Researcher: The target is antibiotic biosynthesis monooxygenase from Halobacteria: MIVLHAVFPINPDKLDEALDLAETMVEASNEEPGVINYRAATDVGAGNLLRFFEQYEDAAAMEAHVESDHFEEFEAALPDLLAGDPDITRFDVESVSDVEL

The starting minibinder is: MREELRRRFYALVERAARNGASPYLVSRVESLFEKALSAGPERKEKLADHAVRLADGAFKGSPEERARFYDIVYRAVRQ

The two are predicted to dock like this:
Amino acid sequence: MIVLHAVFPINPDKLDEALDLAETMVEASNEEPGVINYRAATDVGAGNLLRFFEQYEDAAAMEAHVESDHFEEFEAALPDLLAGDPDITRFDVESVSDVEL
Amino acid sequence: MREELRRRFYALVERAARNGASPYLVSRVESLFEKALSAGPERKEKLADHAVRLADGAFKGSPEERARFYDIVYRAVRQ
């Protein structure tokens, strides 16, 4: 399983547009084969940090996602939305279990 | 010829980076171009189209610079 945590710093003047595009991305991405879960959020302390939490069955599913039409549409908008460099971290995960507290 | 077109592609991308294009978006354009060079016919055109569209937004070139970039990309991937 592959997990991505992506952080997109958004120009505060463009935040509403970025959030609308993120909603479309989340909806379309959760319909993809091999996407286990796809979510977006803003940072509590910096509301212009748009974060994606993405879970893929494998690298092929992740590659299919970055070549999707909805990803292309989001990425084509980034030049006008970005306030800084994105930060994307990949986690290669061997097992997943619920935590019981 | 492909080698020459690749060199011209990277020269244009490097110029865009020096002119302030986002390092992330520059890297994405480069990745799409390299994938297009090795992809099959249908995927190759889609990847080239994506690279060109992203570069239009990210590089902010003149119409002439954009046309030159298009020519280089499509000629390189169709070799």

Modeller: All structures and binding effects here are computed, not measured.

Researcher: What do H50->K and G57->M do in the binder's third helix? H50 rests against target E72 and hydrogen-bonds to E75, while G57 grazes target P79.

Modeller: They bring a large predicted loss. K50 still meets E72 but hydrogen-bonds to the target's E67 backbone instead of E75, and M57 lies against P79. Salt bridges to target E63 and E73 also disappear. Either swap could be responsible.

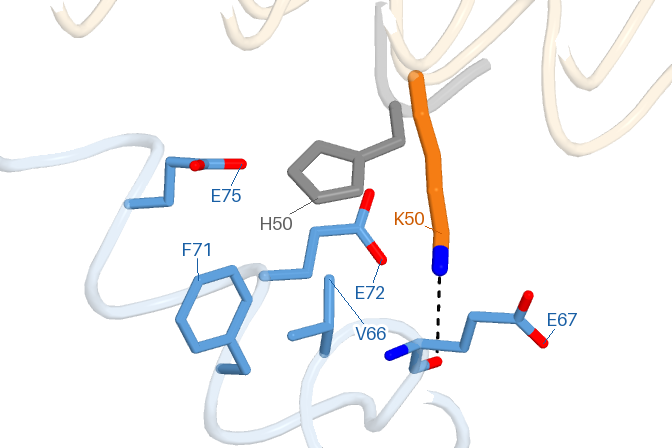
H50->K is shown with the old side chain gray, the new one orange, and target residues, including E67, E72 and E75, blue. Only one of the repeated predictions is pictured each time, with dashes for its possible hydrogen bonds; only those that persist from model to model count as bonds in the text.

Researcher: And L25->Y with L32->A, in helix 2? L25 nestles against target L78, P79 and L82, and L32 brushes target E75.

Modeller: Predicted binding is greatly reduced. Y25 gives up L78 and hydrogen-bonds to the E75 backbone, while A32 makes no lasting contact. A hydroxyl may suit this nonpolar patch poorly.

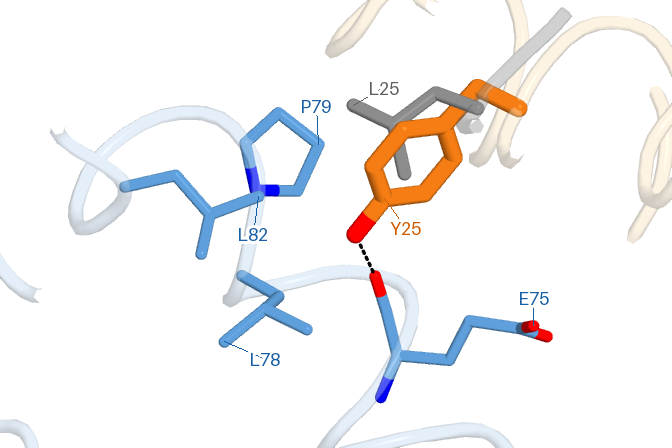
L25->Y is shown with target E75, L78, P79 and L82.

Researcher: What about R43->Y and K60->N? R43, in helix 3, forms salt bridges with target E63 and E67, and loop residue K60 pairs with target D80.

Modeller: This design is a poorer predicted binder. Neither replacement holds on to the target. Removing positive charges that face an acidic surface probably outweighs the contacts gained elsewhere.

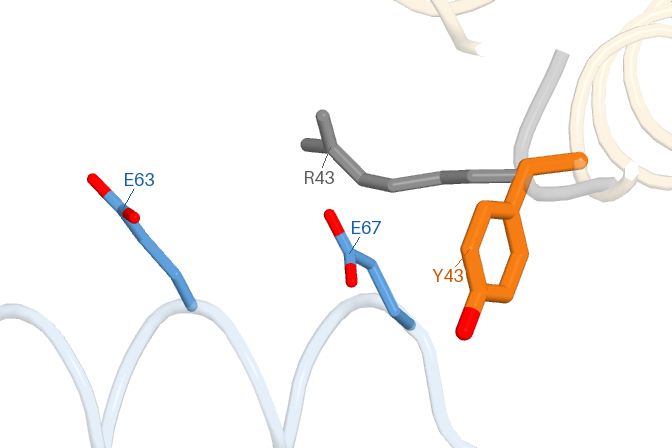
R43->Y appears beside target E63 and E67.

Researcher: How do R28->A and K46->D fare? R28, in helix 2, lies against target E75 in a salt bridge, and K46, in helix 3, pairs with target D69.

Modeller: The predicted loss is large, and the binder cannot be placed reliably. Alanine cannot pair with E75, and aspartate could repel D69.

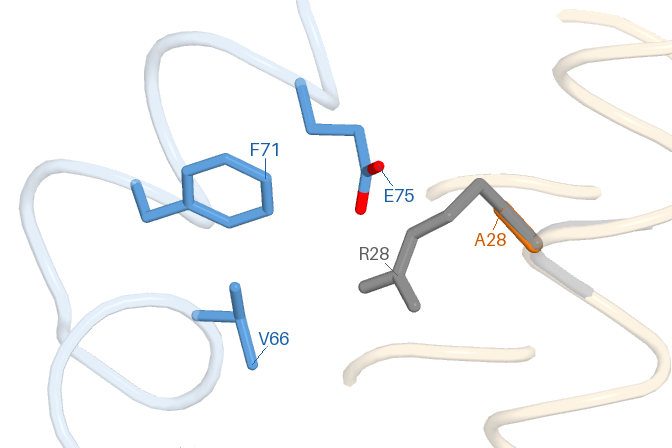
R28->A is laid onto the earlier design's pose, near target V66, F71 and E75.

Researcher: What does L25->Q do alone, where leucine meets target L78, P79 and L82?

Modeller: It makes a much poorer predicted binder. Glutamine retains only P79, and new hydrogen bonds elsewhere do not compensate. This suggests that the patch needs a hydrophobic partner.

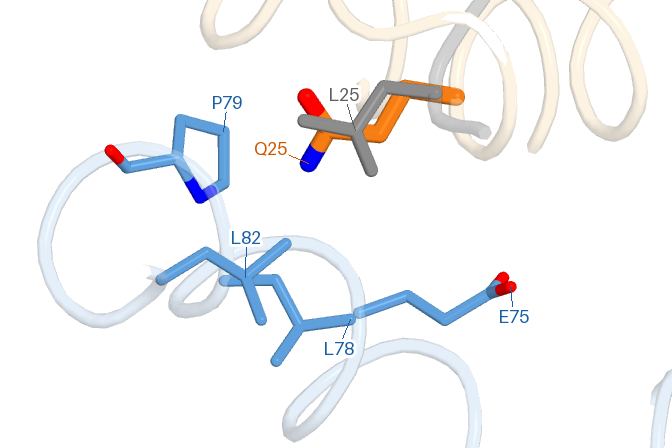
L25->Q is drawn with target L78, P79 and L82.

Researcher: Take Y24->H with K35->Y, both in helix 2. Y24 sits on target P86 and I88, while K35 only skims target E67.

Modeller: Predicted binding is sharply reduced, with no dependable arrangement of the complex. The smaller, more polar histidine may cover P86 and I88 less well, though its effect cannot be separated from the other swap's.

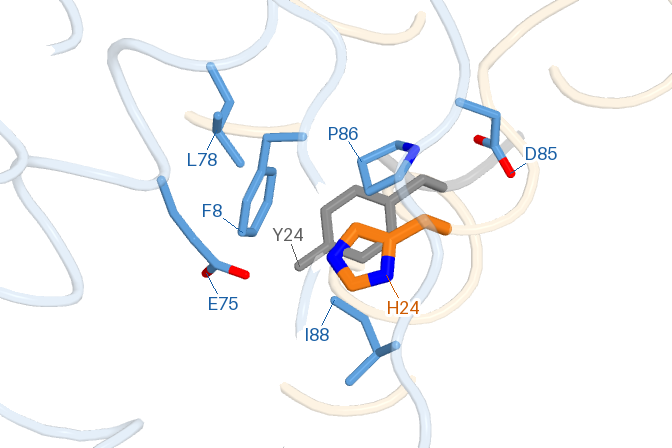
Y24->H appears with target E75, P86 and I88.

Researcher: And R28->N with K46->H, at the binder's salt bridges to target E75 and D69?

Modeller: A large predicted loss follows, and the binding geometry is uncertain. Both replacements are shorter and neither is reliably positive, so they probably cannot sustain the charge pairing.

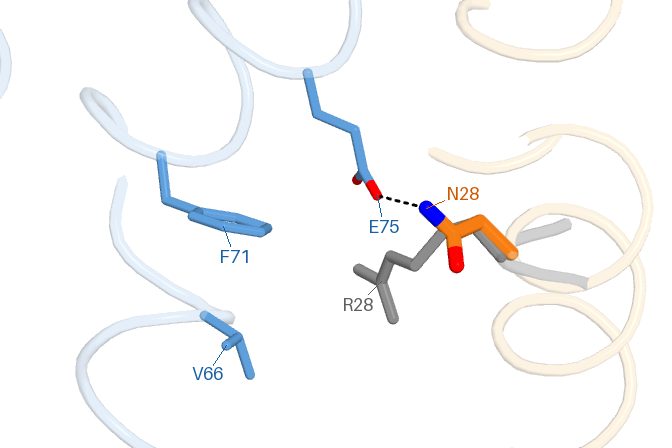
R28->N is shown near target V66, F71 and E75.

Researcher: What if the only swap is K46->Y, replacing the lysine paired with target D69?

Modeller: Predicted binding is reduced. Tyrosine leans on target E72 and hydrogen-bonds to it, but the D69 bridge goes, as does binder R43's bridge to target E63. A neutral contact seems an incomplete substitute for charge here.

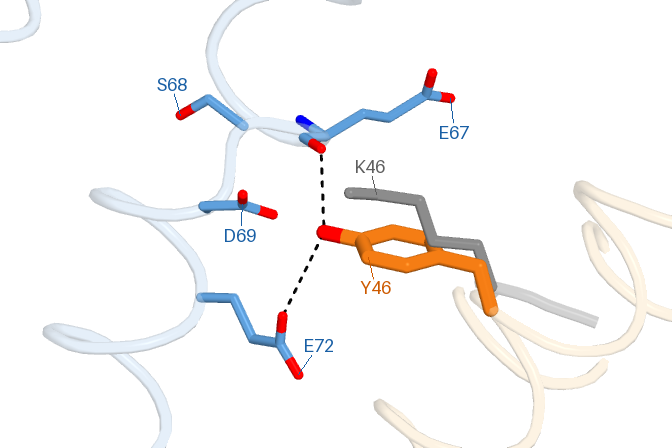
K46->Y is drawn beside target D69 and E72.

Researcher: And R28->Y by itself, where arginine lies along target E75 and pairs with it?

Modeller: That design is a far poorer predicted binder, with no trustworthy placement. This isolates position 28 and, in line with the alanine and asparagine designs, suggests that arginine's reach and charge help anchor the binder.

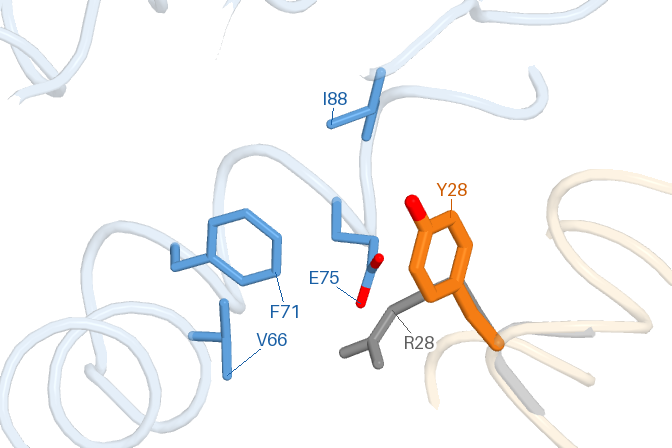
R28->Y is overlaid on the earlier design's pose, with target V66, F71, E75 and I88.

Researcher: What happens with K60->Y, at the loop lysine that bridges to target D80?

Modeller: There is a predicted loss. Tyrosine finds no stable partner, and binder L25 loses touch with target L78. As with asparagine here, the missing salt bridge is a plausible cause.

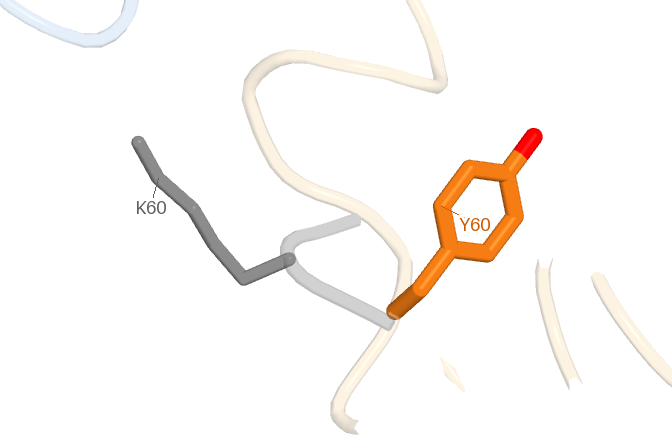
K60->Y is shown with the old binder laid onto the new pose and no target residue close enough to draw.

Researcher: How about G57->V, where the helix 3 glycine hardly reaches target P79?

Modeller: Predicted binding is reduced. Valine presses against P79, but the binder shifts, and its L25 leaves target L78 and P79 for P86. Together with the methionine design, this hints that there is little room for bulk.

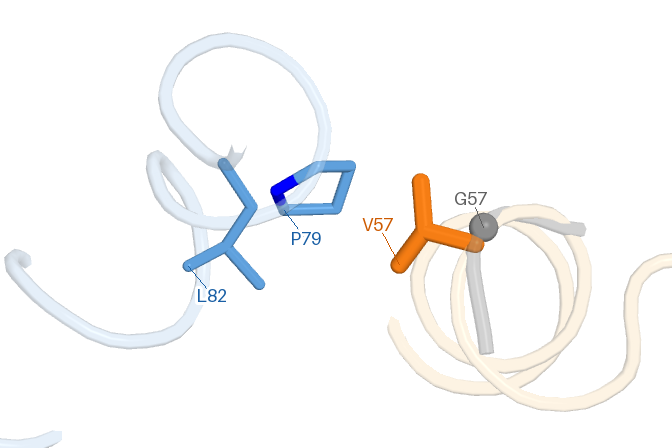
G57->V appears near target P79 and L82, with the old binder laid onto the new pose.

Researcher: Consider Y24->L with L47->A. Y24 covers target P86 and I88, and L47, in helix 3, rests on target E67.

Modeller: The pair gives a large predicted loss and no clear binding position. Both swaps shrink side chains that touch the target, so lost packing at either site may explain it.

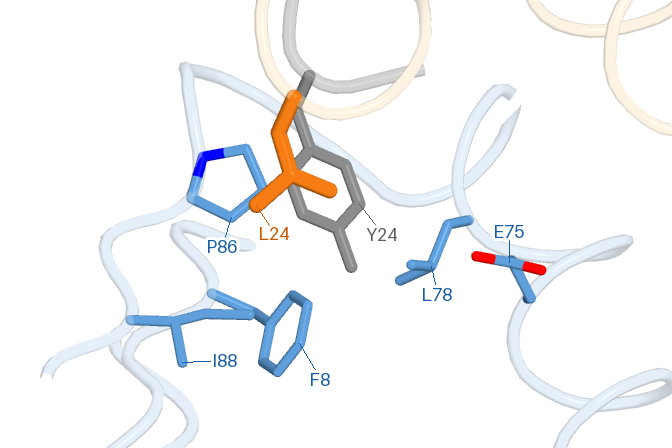
Y24->L is drawn with target L78, P86 and I88.

Researcher: What of L32->F in helix 2 and A58->S in helix 3? The originals lightly touch target E75 and P79, respectively.

Modeller: Predicted binding is greatly reduced. F32 only grazes target V66 and E75, and S58 still skims P79. Target E63 changes partners from binder R43 to K35. These modest changes do not explain so large an effect.

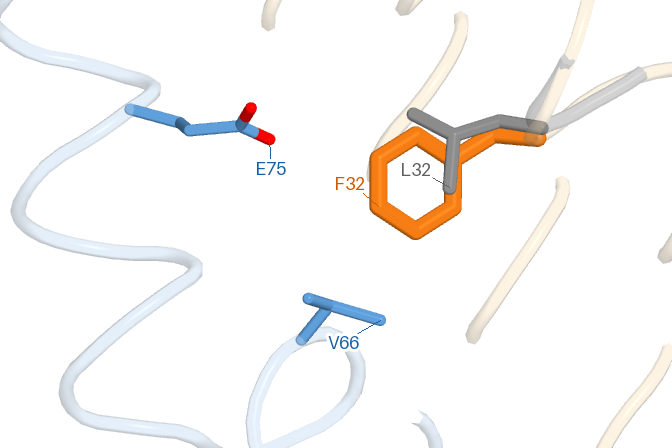
L32->F is shown beside target V66 and E75.

Researcher: And S22->F, in the loop before helix 2, where serine just brushes target D85?

Modeller: This is a better predicted binder and replaces the starting sequence as the working design. Phenylalanine spreads across target L82, G84 and D85. Binder Y24 gains hydrogen bonds to target E75 and, through its backbone, D85, while binder K35 pairs with target E63. The ring probably buries loop surface that serine left open.

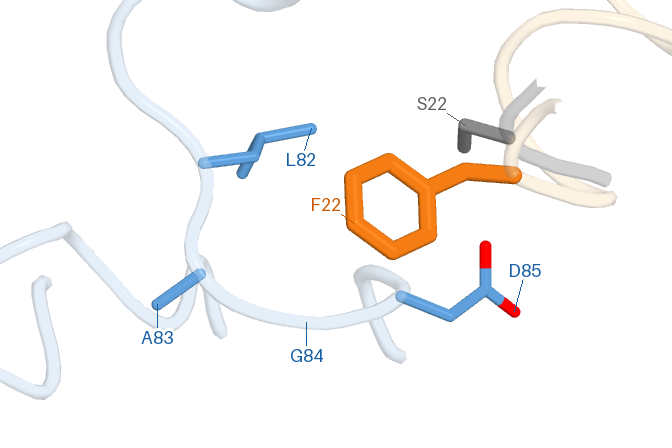
S22->F appears with target L82, A83, G84 and D85.

Researcher: From there, what do F22->V and R53->P do? F22 covers target L82, G84 and D85. R53, in helix 3, bridges to target E72 and E73 and touches A76.

Modeller: They cause a large predicted loss. V22 keeps only D85, and P53 only A76. Reduced loop coverage, lost salt bridges and proline's tendency to disrupt helices could all contribute.

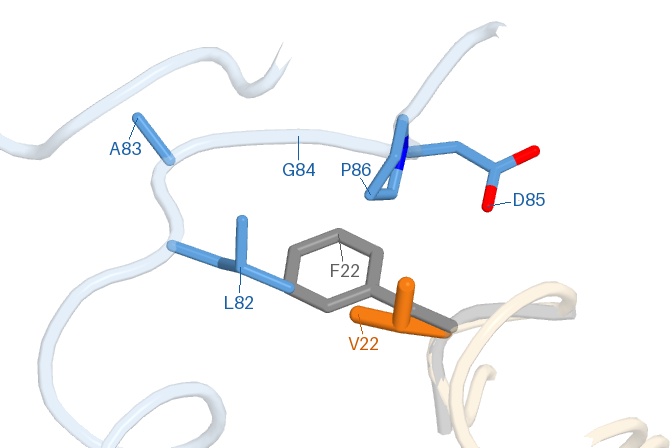
F22->V is drawn with target L82 through P86.

Researcher: What about Y24->I with R53->L? Y24 now hydrogen-bonds to target E75 and D85 besides covering P86 and I88, and R53 meets target E72, E73 and A76.

Modeller: The result is a much poorer predicted binder than the working design. I24 retains P86 and I88, and L53 retains A76, but the hydrogen bonds and salt bridges at these positions vanish. Nonpolar contact alone appears insufficient at one or both.

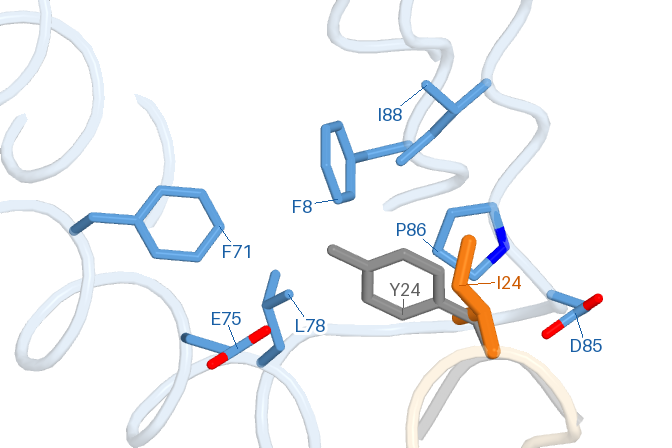
Y24->I is shown with target E75, D85, P86 and I88.

Researcher: And A11->E, in helix 1, where alanine has no persistent contact with the target?

Modeller: Predicted binding is essentially unchanged. Glutamate finds no partner either, presumably because it lies away from the interface. The swap is not carried forward.

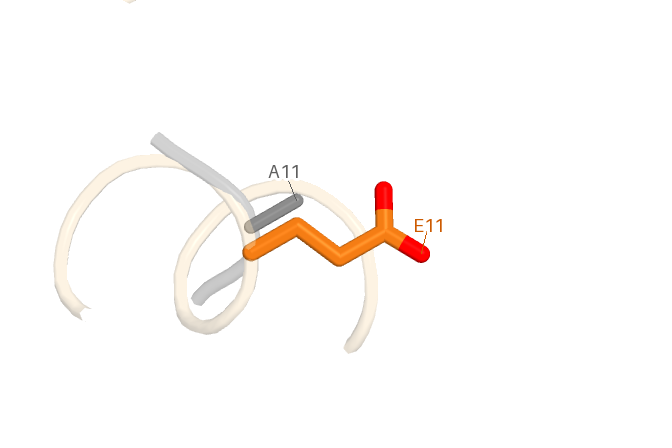
A11->E is shown with no target residue near enough to draw.

Researcher: How do A21->V and L25->F fare? Loop residue A21 does not engage the target, while L25 sits against target L78, P79 and L82.

Modeller: Predicted binding is improved, and both swaps join the working design. V21 stays clear of the target, and F25 keeps leucine's partners. Binder Y24 now also lies against target E75 and L78, and binder A58 takes over from L54 on target P79. The larger ring may fill the patch better, though neither swap appears alone to settle the credit.

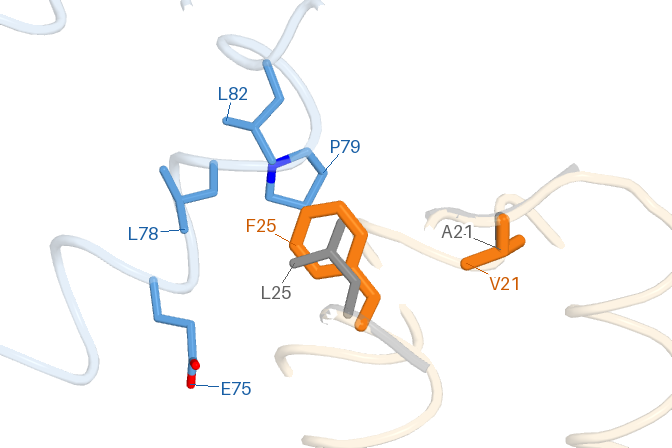
L25->F and A21->V are shown with target E75, L78, P79 and L82.

Researcher: What about P23->N with F25->Y, in helix 2? P23 rests on target D85, and F25 on target L78, P79 and L82.

Modeller: That is a predicted loss, so the working design stands. N23 makes a backbone hydrogen bond to D85. Y25 hydrogen-bonds to the target's E75 backbone and keeps P79, but leaves L78 and L82. As in the earlier Y25 design, the hydroxyl may draw the ring off the patch, although losing proline could matter too.

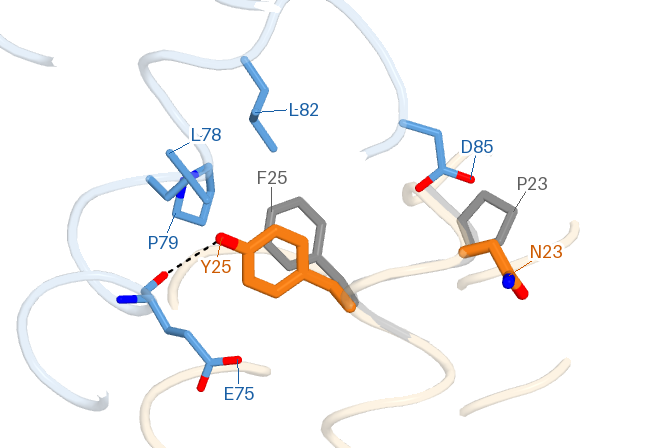
F25->Y and P23->N appear with target E75, L78, P79, L82 and D85.

Researcher: Which design is best overall?

Modeller: The best predicted binder carries S22->F, A21->V and L25->F, and its interface is modelled with confidence: MREELRRRFYALVERAARNGVFPYFVSRVESLFEKALSAGPERKEKLADHAVRLADGAFKGSPEERARFYDIVYRAVRQ

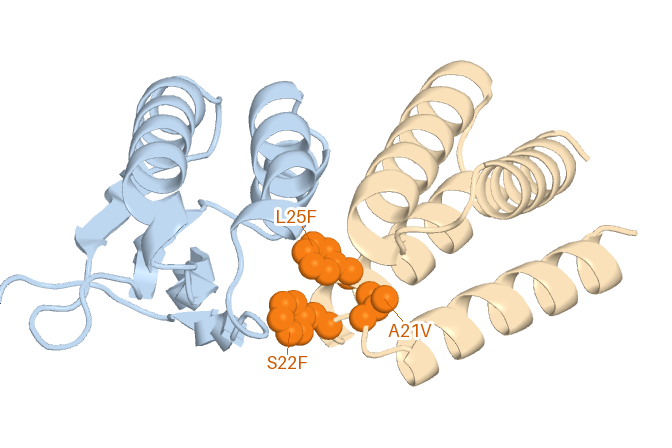
The whole final complex shows the target in pale blue, the binder in pale orange, and side chains that differ from the start as orange spheres.

Researcher: What does this target want from a binder?

Modeller: The predictions favor aromatic rings over the target's stretch from L78 to I88. Binder F22 covers the target loop from L82 to D85, and F25 meets target L78, P79 and L82. Binder Y24 combines packing against target L78, P86 and I88 with hydrogen bonds to E75 and D85.

Along the target's acidic surface, they favor long, positive side chains. The clearest case is binder R28 at target E75, followed by K46 at target D69 and K60 at target D80. Binder K35, R43 and R53 add salt bridges, and H50 hydrogen-bonds to target E75, though no single swap isolates their contributions.

The predictions argue against removing those charges, putting polar groups at binder position 25, replacing the tyrosine at 24 or adding bulk at 57. A new hydrogen bond does not appear to repay the loss of a salt bridge or of close hydrophobic packing.